The target is a ROK family protein from Eubacteriales.

Target sequence: MEIPVYFENDANAAMLAEKKQKYPNAIYLSLNHTLGGAFCIDGKLFRGQNQKAGEFGHMILVPGGRKCYCGKSGCADAYCAASVLTQDNRQSLDVFMEKIESGDEKNLQTWNEYLDHLAVLISNLRMAYDMDIILGGDVGGVLSDYMIPLGEKVMAYNGFEHDVSYLKNCTYKKEASAVGAAKYFFTKHMVEL

Starting nanobody, numbered sequentially along the chain: QVQLVESGGGLVRPGGSLRLSCAASGSSAIIYRRGWYRQAPGKQRELVARINEEGSTKYADSVKGRFTISRDNAKNAVYLQMNSLKPEDTAVYYCNALVYFGILRLYWGQGTQVTVSS

This is the structural model for those sequences.
Amino acid sequence: MEIPVYFENDANAAMLAEKKQKYPNAIYLSLNHTLGGAFCIDGKLFRGQNQKAGEFGHMILVPGGRKCYCGKSGCADAYCAASVLTQDNRQSLDVFMEKIESGDEKNLQTWNEYLDHLAVLISNLRMAYDMDIILGGDVGGVLSDYMIPLGEKVMAYNGFEHDVSYLKNCTYKKEASAVGAAKYFFTKHMVEL
Amino acid sequence: QVQLVESGGGLVRPGGSLRLSCAASGSSAIIYRRGWYRQAPGKQRELVARINEEGSTKYADSVKGRFTISRDNAKNAVYLQMNSLKPEDTAVYYCNALVYFGILRLYWGQGTQVTVSS
């Protein structure tokens, strides 16, 4: 018997890995080379009419801002993707973080600006959807030591809430997509039989 | 402005111990992370140990099991207990502080010399 193999996109797969553990109503932000996103509503992935739900990376964050690879200007991707920090793979994220840790002023300025734009995005998504927000991907992996400063930036933009208890780091960093895809395939295949 | 002053450096024989201190002054801003770094002649400054607001620590592999970072929030101070010192630990030791006041800033002390020699 030959079992078909199905692949789920990285952001949806990561949300599947998280939803069975903790977050039945959540937004997942995939902070990788590009910015991805996913919704989980009542324990189920929300895909949208055209399978495009969670394209947060192409929301306009800064009208007239940086050019995005999609052809628009000001997309959240151009500000909040890991490629902003790695300078489109010209340095690893680990090297960037080492420069921050050693006190490089230029890289610290870049990090502050990245966190500020990320805080705007988080605040906007919280206002729009009132859901938990899970930060994952490569940048999610380095944010654990910066969650307090990030939370203060988010609260500065969200005048309606006095904490950021809805803001979480991802449990399944680099393997989240593979785990979620396997769970999706197994569930779909077993149910339909 | 945050000012950092290291103390406790000196000359010690291999196998000996030293305790470095770093006092912070000049601001009521919350310090989110404190660290110790060192720089030997001709080398790049490298992490030795750090401790964050929640008490979580990180150590360089070369000092694990020998060095301990701790803090005293009442004295606004951070400490580095250095045991089983080796000649390779000879360096100028710097403390730093990561501070958030609308923007992340990193402050450095002037350094204290540690020399491990027979």

Nothing here is measured: every structure and every effect on binding is a model's prediction.

The first mutant is p.Arg50Tyr/p.Tyr100Lys. The binder's Arg50, in CDR2, forms salt bridges with target Glu101 and Asp145, while Tyr100, in CDR3, rests against target Pro149, Glu152 and Lys153. Predicted binding goes down, and the model cannot place the mutant reliably. Losing a positive charge beside two carboxylates is a plausible cause, although the two mutations cannot be separated. The starting nanobody remains the working design.

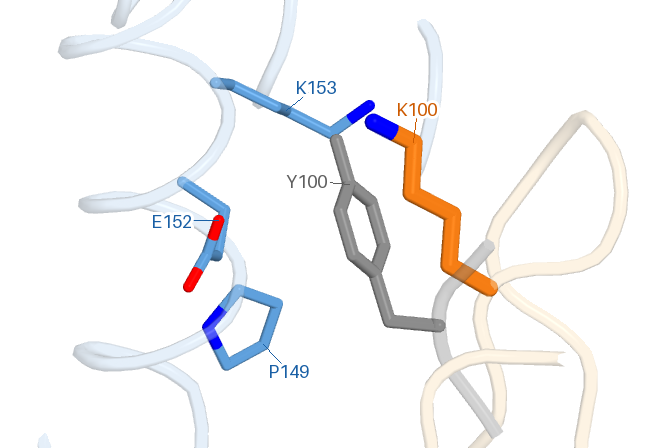
Close-up of p.Tyr100Lys with target Pro149, Glu152 and Lys153, showing the old side chain in gray, the new one in orange and target residues in blue. In every panel, a dashed line is a polar contact in that particular model; some don't hold up in repeat predictions, and the text doesn't count them.

Next, p.Ser28Gly alters a CDR1 serine that makes no lasting contact with the target. Engagement likely remains steady. Glycine makes no lasting contact either, so there is probably little to gain or lose, and the serine stays.

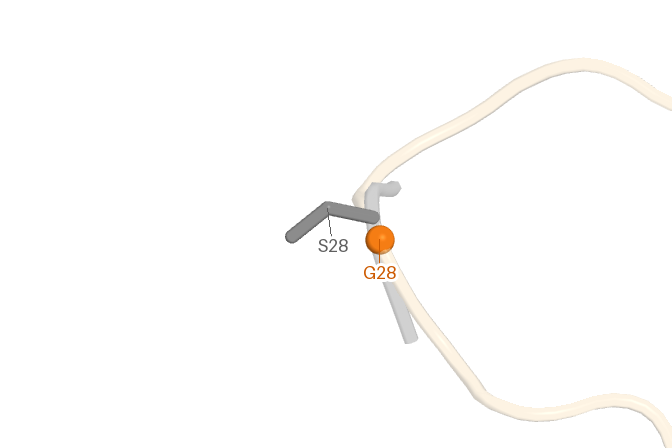
Close-up of p.Ser28Gly, with no target residue near enough to draw.

In p.Arg33Leu/p.Leu104Pro, CDR1's Arg33 starts out with a salt bridge to target Glu101 and a hydrogen bond to Tyr146. CDR3's Leu104 nestles against target Asn112, Tyr146 and Pro149, and its backbone hydrogen-bonds to Asn112. Modelled with the target, this mutant is seemingly a weaker binder, with no dependable pose. Leucine cannot form a salt bridge, and proline restricts the backbone and lacks an amide hydrogen, so either could be responsible.

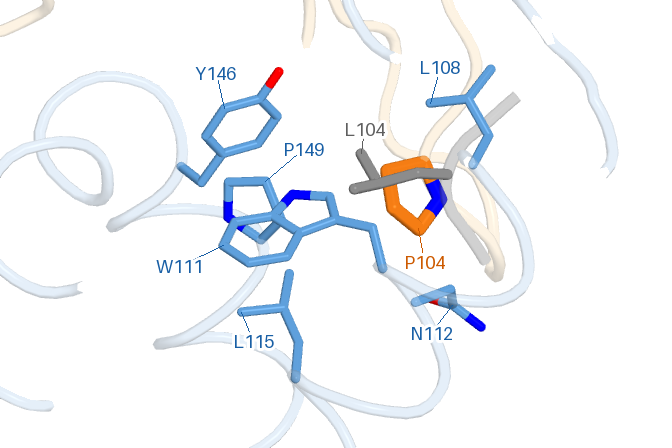
Close-up of p.Leu104Pro with target Leu108, Trp111, Asn112, Leu115, Tyr146 and Pro149.

The mutant p.Tyr32Val/p.Leu104Pro pairs the same Leu104 replacement with a change to CDR1's Tyr32, which lies against target Ile148 and hydrogen-bonds to Glu152. In their presence, predicted binding appears diminished, and the placement is again uncertain. Proline is a suspect because both mutants share it, but it is not tested alone.

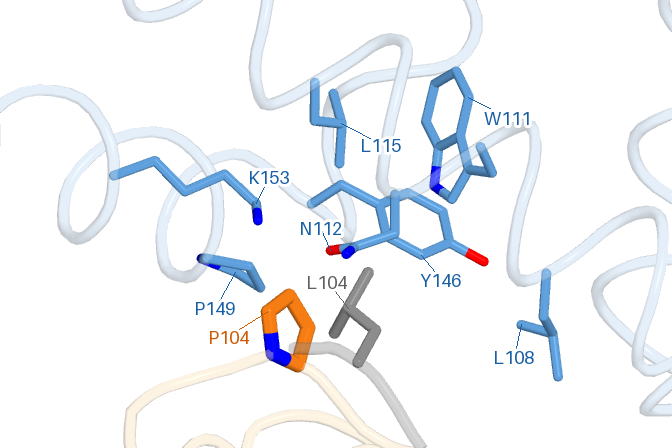
Close-up of p.Leu104Pro with nearby target residues, including Asn112, Tyr146, Pro149 and Lys153.

With p.Leu104Met, only the leucine touching target Asn112, Tyr146 and Pro149 changes. Against the working design, the prediction is about equivalent. Methionine keeps those contacts and the backbone hydrogen bond, and also reaches target Leu108, Trp111 and Leu115. This hydrophobic patch seems to accommodate a longer, flexible side chain without rewarding the extra reach. Leucine is retained.

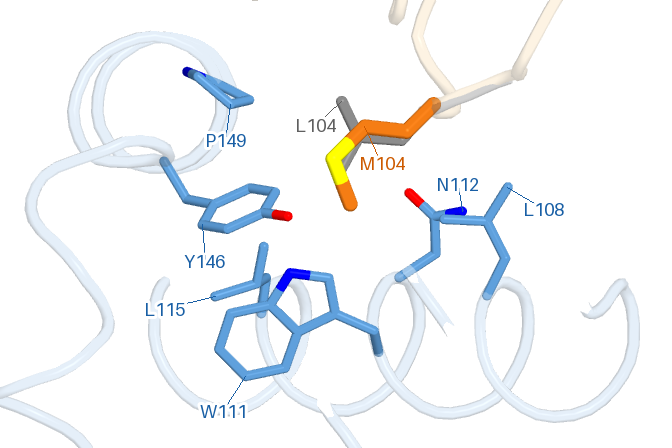
Close-up of p.Leu104Met with target Leu108, Trp111, Asn112, Leu115, Tyr146 and Pro149.

The mutant p.Tyr100Asn/p.Leu104Ser replaces two CDR3 residues that flank target Pro149, the tyrosine also meeting Glu152 and Lys153, and the leucine Asn112 and Tyr146. The pair is predicted to be unfavorable for binding, and no trustworthy complex emerges. Two smaller, polar side chains probably cover this partly nonpolar surface poorly, though their separate effects are unknown.

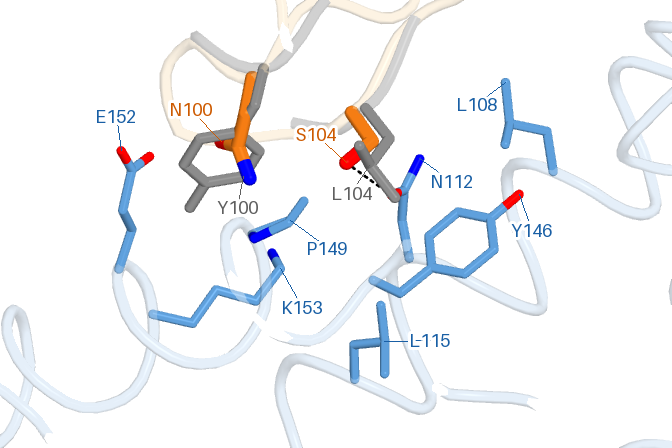
Close-up of p.Tyr100Asn/p.Leu104Ser with target residues including Asn112, Tyr146, Pro149, Glu152 and Lys153.

In p.Arg33Tyr/p.Leu104Val, the mutations fall on the arginine bonded to target Glu101 and Tyr146 and the leucine beside Asn112, Tyr146 and Pro149. Computed binding drops, and the model settles on no clear pose. Tyrosine removes a charge and valine shortens a hydrophobic side chain; this mutant alone cannot tell us which matters.

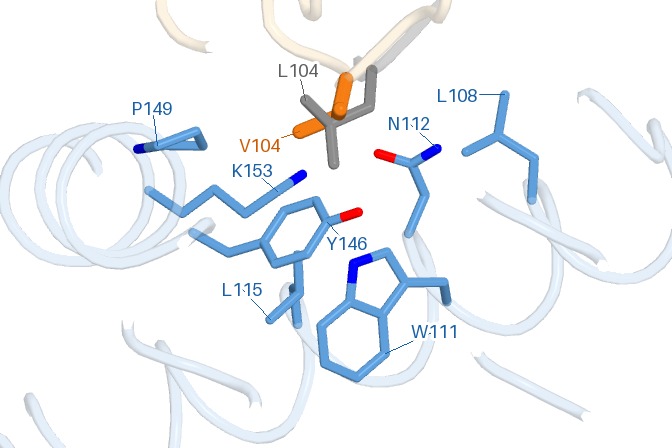
Close-up of p.Leu104Val with target residues including Leu108, Asn112, Tyr146 and Pro149.

The mutation p.Glu53Phe changes a CDR2 glutamate that leans on target Ile148. Engagement is expected to hold about level. Phenylalanine leans on the same residue, and although it looks the more natural partner for isoleucine, this position seems fairly indifferent to the swap. Glutamate stays.

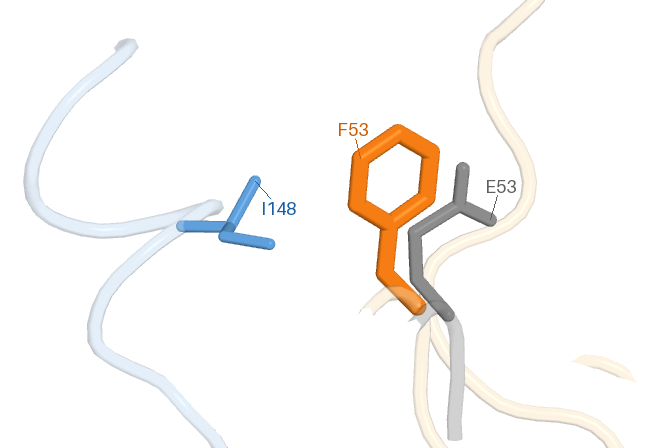
Close-up of p.Glu53Phe with target Ile148.

Next is p.Tyr32Arg/p.Leu106Lys. The binder's Tyr32 contacts target Ile148 and Glu152, whereas Leu106, in CDR3, only grazes target Ile100, Glu101, Ser102, Gly103 and Leu108. The modelled mutant is seemingly a weaker binder and cannot be positioned with confidence. Both new side chains are positive, so nearby glutamates apparently do not guarantee that added charge helps. Which mutation does the damage is unresolved.

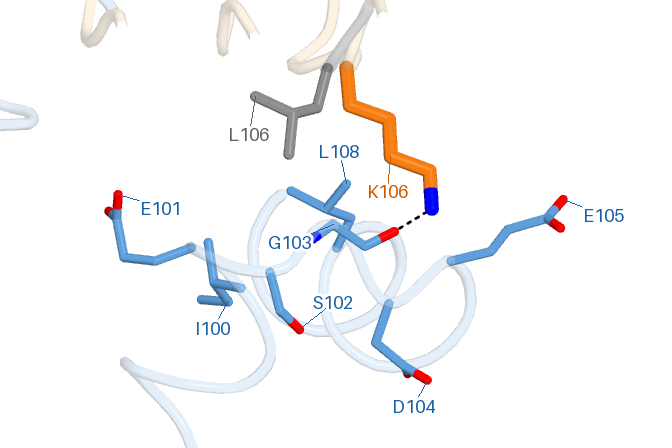
Close-up of p.Leu106Lys with the target stretch from Ile100 to Glu105, and Leu108.

The mutant p.Tyr100Ser/p.Arg105Ala removes the ring lying on target Pro149, Glu152 and Lys153, along with a CDR3 arginine that just brushes target Leu108. Predicted binding appears essentially unaffected. Ser100 makes no persistent contact, and Ala105 still brushes Leu108. Unless the mutations offset each other, Tyr100 contributes less than its contacts suggest, which shifts suspicion toward its partner mutations, p.Arg50Tyr and p.Leu104Ser, in the earlier pairs. The working design is unchanged.

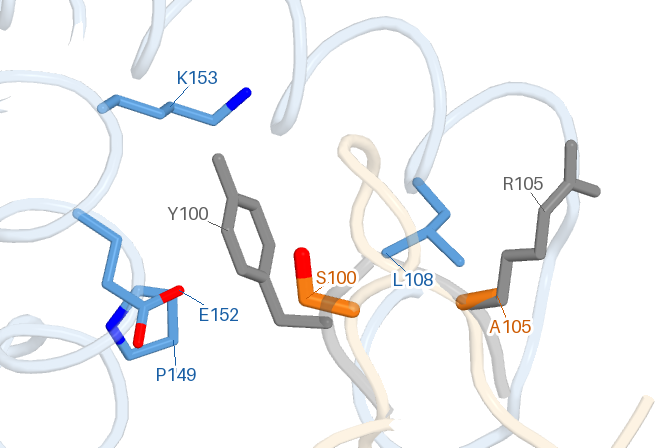
Close-up of p.Tyr100Ser/p.Arg105Ala with target Leu108, Pro149, Glu152 and Lys153.

Now p.Leu104Val is tried alone, at the leucine contacting target Asn112, Tyr146 and Pro149. It is computed to be roughly on a par with the working design and is not adopted. The pose shifts, but valine keeps all three contacts and the backbone hydrogen bond. Since valine is tolerated, the loss with p.Arg33Tyr/p.Leu104Val probably traces to replacing Arg33.

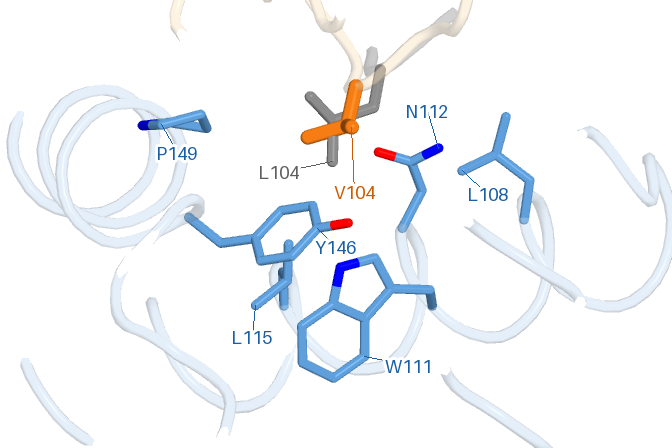
Close-up of p.Leu104Val with target Leu108, Trp111, Asn112, Leu115, Tyr146 and Pro149.

The mutation p.Leu104Ala cuts that same leucine, beside target Asn112, Tyr146 and Pro149, down to a methyl group. It is unfavorable for predicted binding and leaves the pose in doubt. Alanine could still offer the backbone hydrogen bond, so the likely deficit is hydrophobic bulk, which leucine, methionine and valine all supply.

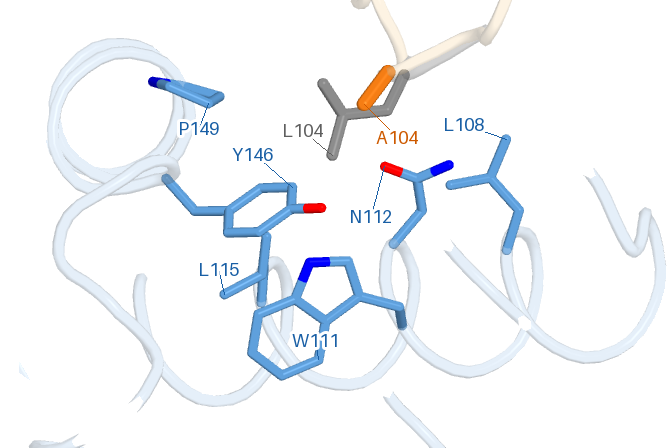
Close-up of p.Leu104Ala with target Leu108, Trp111, Asn112, Leu115, Tyr146 and Pro149.

With p.Tyr32Ala, CDR1 gives up the ring that touches target Ile148 and hydrogen-bonds to Glu152. Predicted binding goes up sharply, and this mutant becomes the working design. Ala32 only skims target Asp145, but the nanobody repositions and its Arg33 gains packing against target Glu101. The tyrosine may have been holding the binder away from a better fit, despite its own contacts. Valine and arginine here were each accompanied by another mutation, so they say little about the size limit.

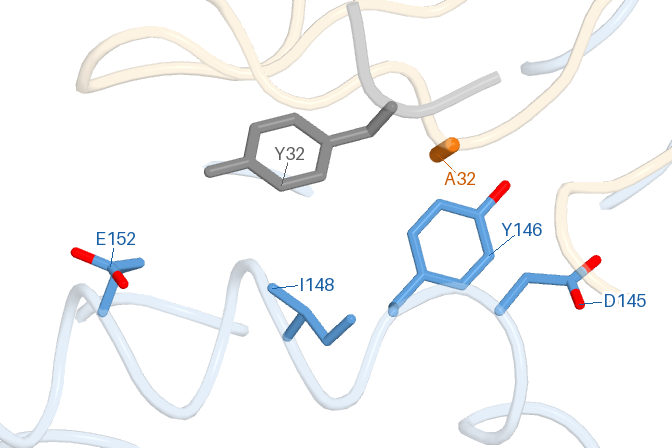
Close-up of p.Tyr32Ala with target Asp145, Tyr146, Ile148 and Glu152.

On this background, p.Ile103Thr replaces a CDR3 isoleucine that sits against target Asn112. Engagement likely fades. Threonine hydrogen-bonds to Asn112, and in the shifted pose the binder's Ala32 meets target Pro149, while Arg33 gains packing on Asp145 and a hydrogen bond to Tyr146. These gains do not explain the decline; perhaps the new bond fails to repay the lost nonpolar packing and the cost of shedding water. Isoleucine stays.

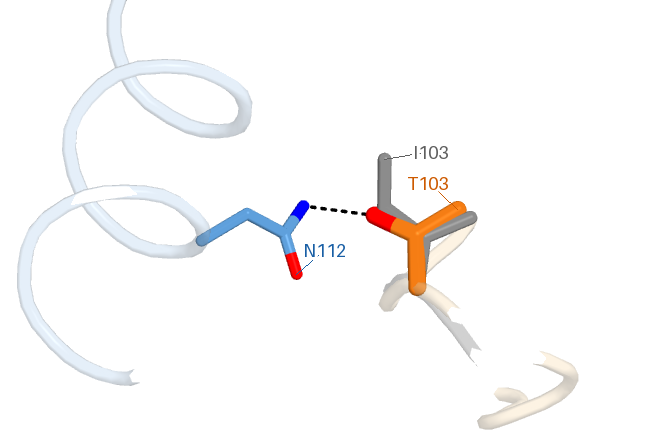
Close-up of p.Ile103Thr with target Asn112.

The mutation p.Leu104Gly removes a side chain that, in the working design, lies on target Tyr146 and Pro149 while the backbone bonds to Asn112. The modelled mutant is seemingly a far weaker binder, with no reliable placement, and is set aside. As with alanine, missing hydrophobic bulk is the probable cause, and glycine may also loosen the loop.

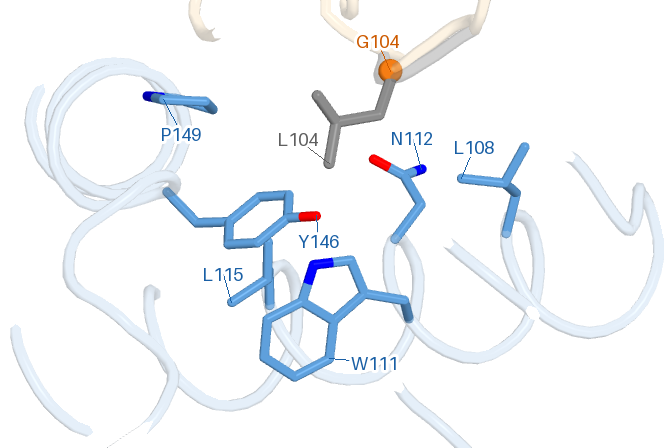
Close-up of p.Leu104Gly with target Leu108, Trp111, Asn112, Leu115, Tyr146 and Pro149.

The mutant p.Ile30Phe/p.Tyr100Phe changes CDR1's Ile30, which touches target Ile148 and Glu152, and CDR3's Tyr100, which lies on Pro149, Glu152 and Lys153. In their presence, predicted binding appears greatly enhanced, and both are kept. The pose shifts: Phe30 covers target Ile148 and Pro149, Phe100 keeps the tyrosine's partners, and Ala32 settles against target Tyr146. Two nonpolar rings around Pro149 plausibly suit this helix surface, but neither mutation can be credited alone.

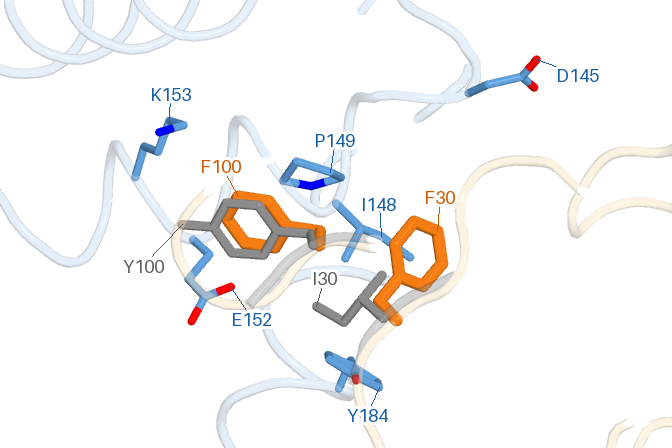
Close-up of p.Ile30Phe/p.Tyr100Phe, with the old binder laid onto the new pose and target residues including Ile148, Pro149, Glu152 and Lys153.

The best design overall is p.Ile30Phe/p.Tyr32Ala/p.Tyr100Phe, predicted to bind far better than the starting nanobody through a confidently modelled interface.

Final sequence: QVQLVESGGGLVRPGGSLRLSCAASGSSAFIARRGWYRQAPGKQRELVARINEEGSTKYADSVKGRFTISRDNAKNAVYLQMNSLKPEDTAVYYCNALVFFGILRLYWGQGTQVTVSS

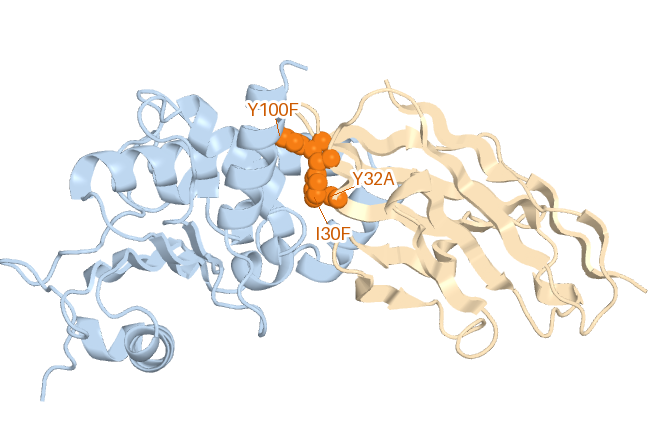
The whole final complex, with the target pale blue, the binder pale orange and side chains that differ from the start as orange spheres.

For this target, the predictions favor nonpolar cover over its Tyr146, Ile148 and Pro149. The binder provides this through Phe30 and Phe100, favored as a pair, Leu98, and a small alanine at position 32. Binder position 104 needs a hydrophobic side chain and, in every well-defined pose, bonds through its backbone to target Asn112. Leucine, methionine and valine serve about equally on the starting background. Next door at 103, isoleucine is preferred to threonine.

The target's acidic residues appear to want positive partners. In the final model, binder Arg33 forms salt bridges with target Glu101 and Asp145, Arg50 with Glu101, and Lys58 with Glu98. Hydrogen bonds, untested by mutation, link binder Tyr37 and Asn96 to the backbone of target Glu101, Asn52 to target Asp145, and the Gly102 backbone to target Lys153, while binder Trp108 rests on target Ser102.

The predictions argue against tyrosine at binder position 32, against alanine or glycine at 104 and, on the weaker evidence of paired mutations, against proline or serine at 104 or replacing Arg33 or Arg50. The changes tried at 28 and 53 offer little, and an added contact is not by itself a sign of better predicted binding.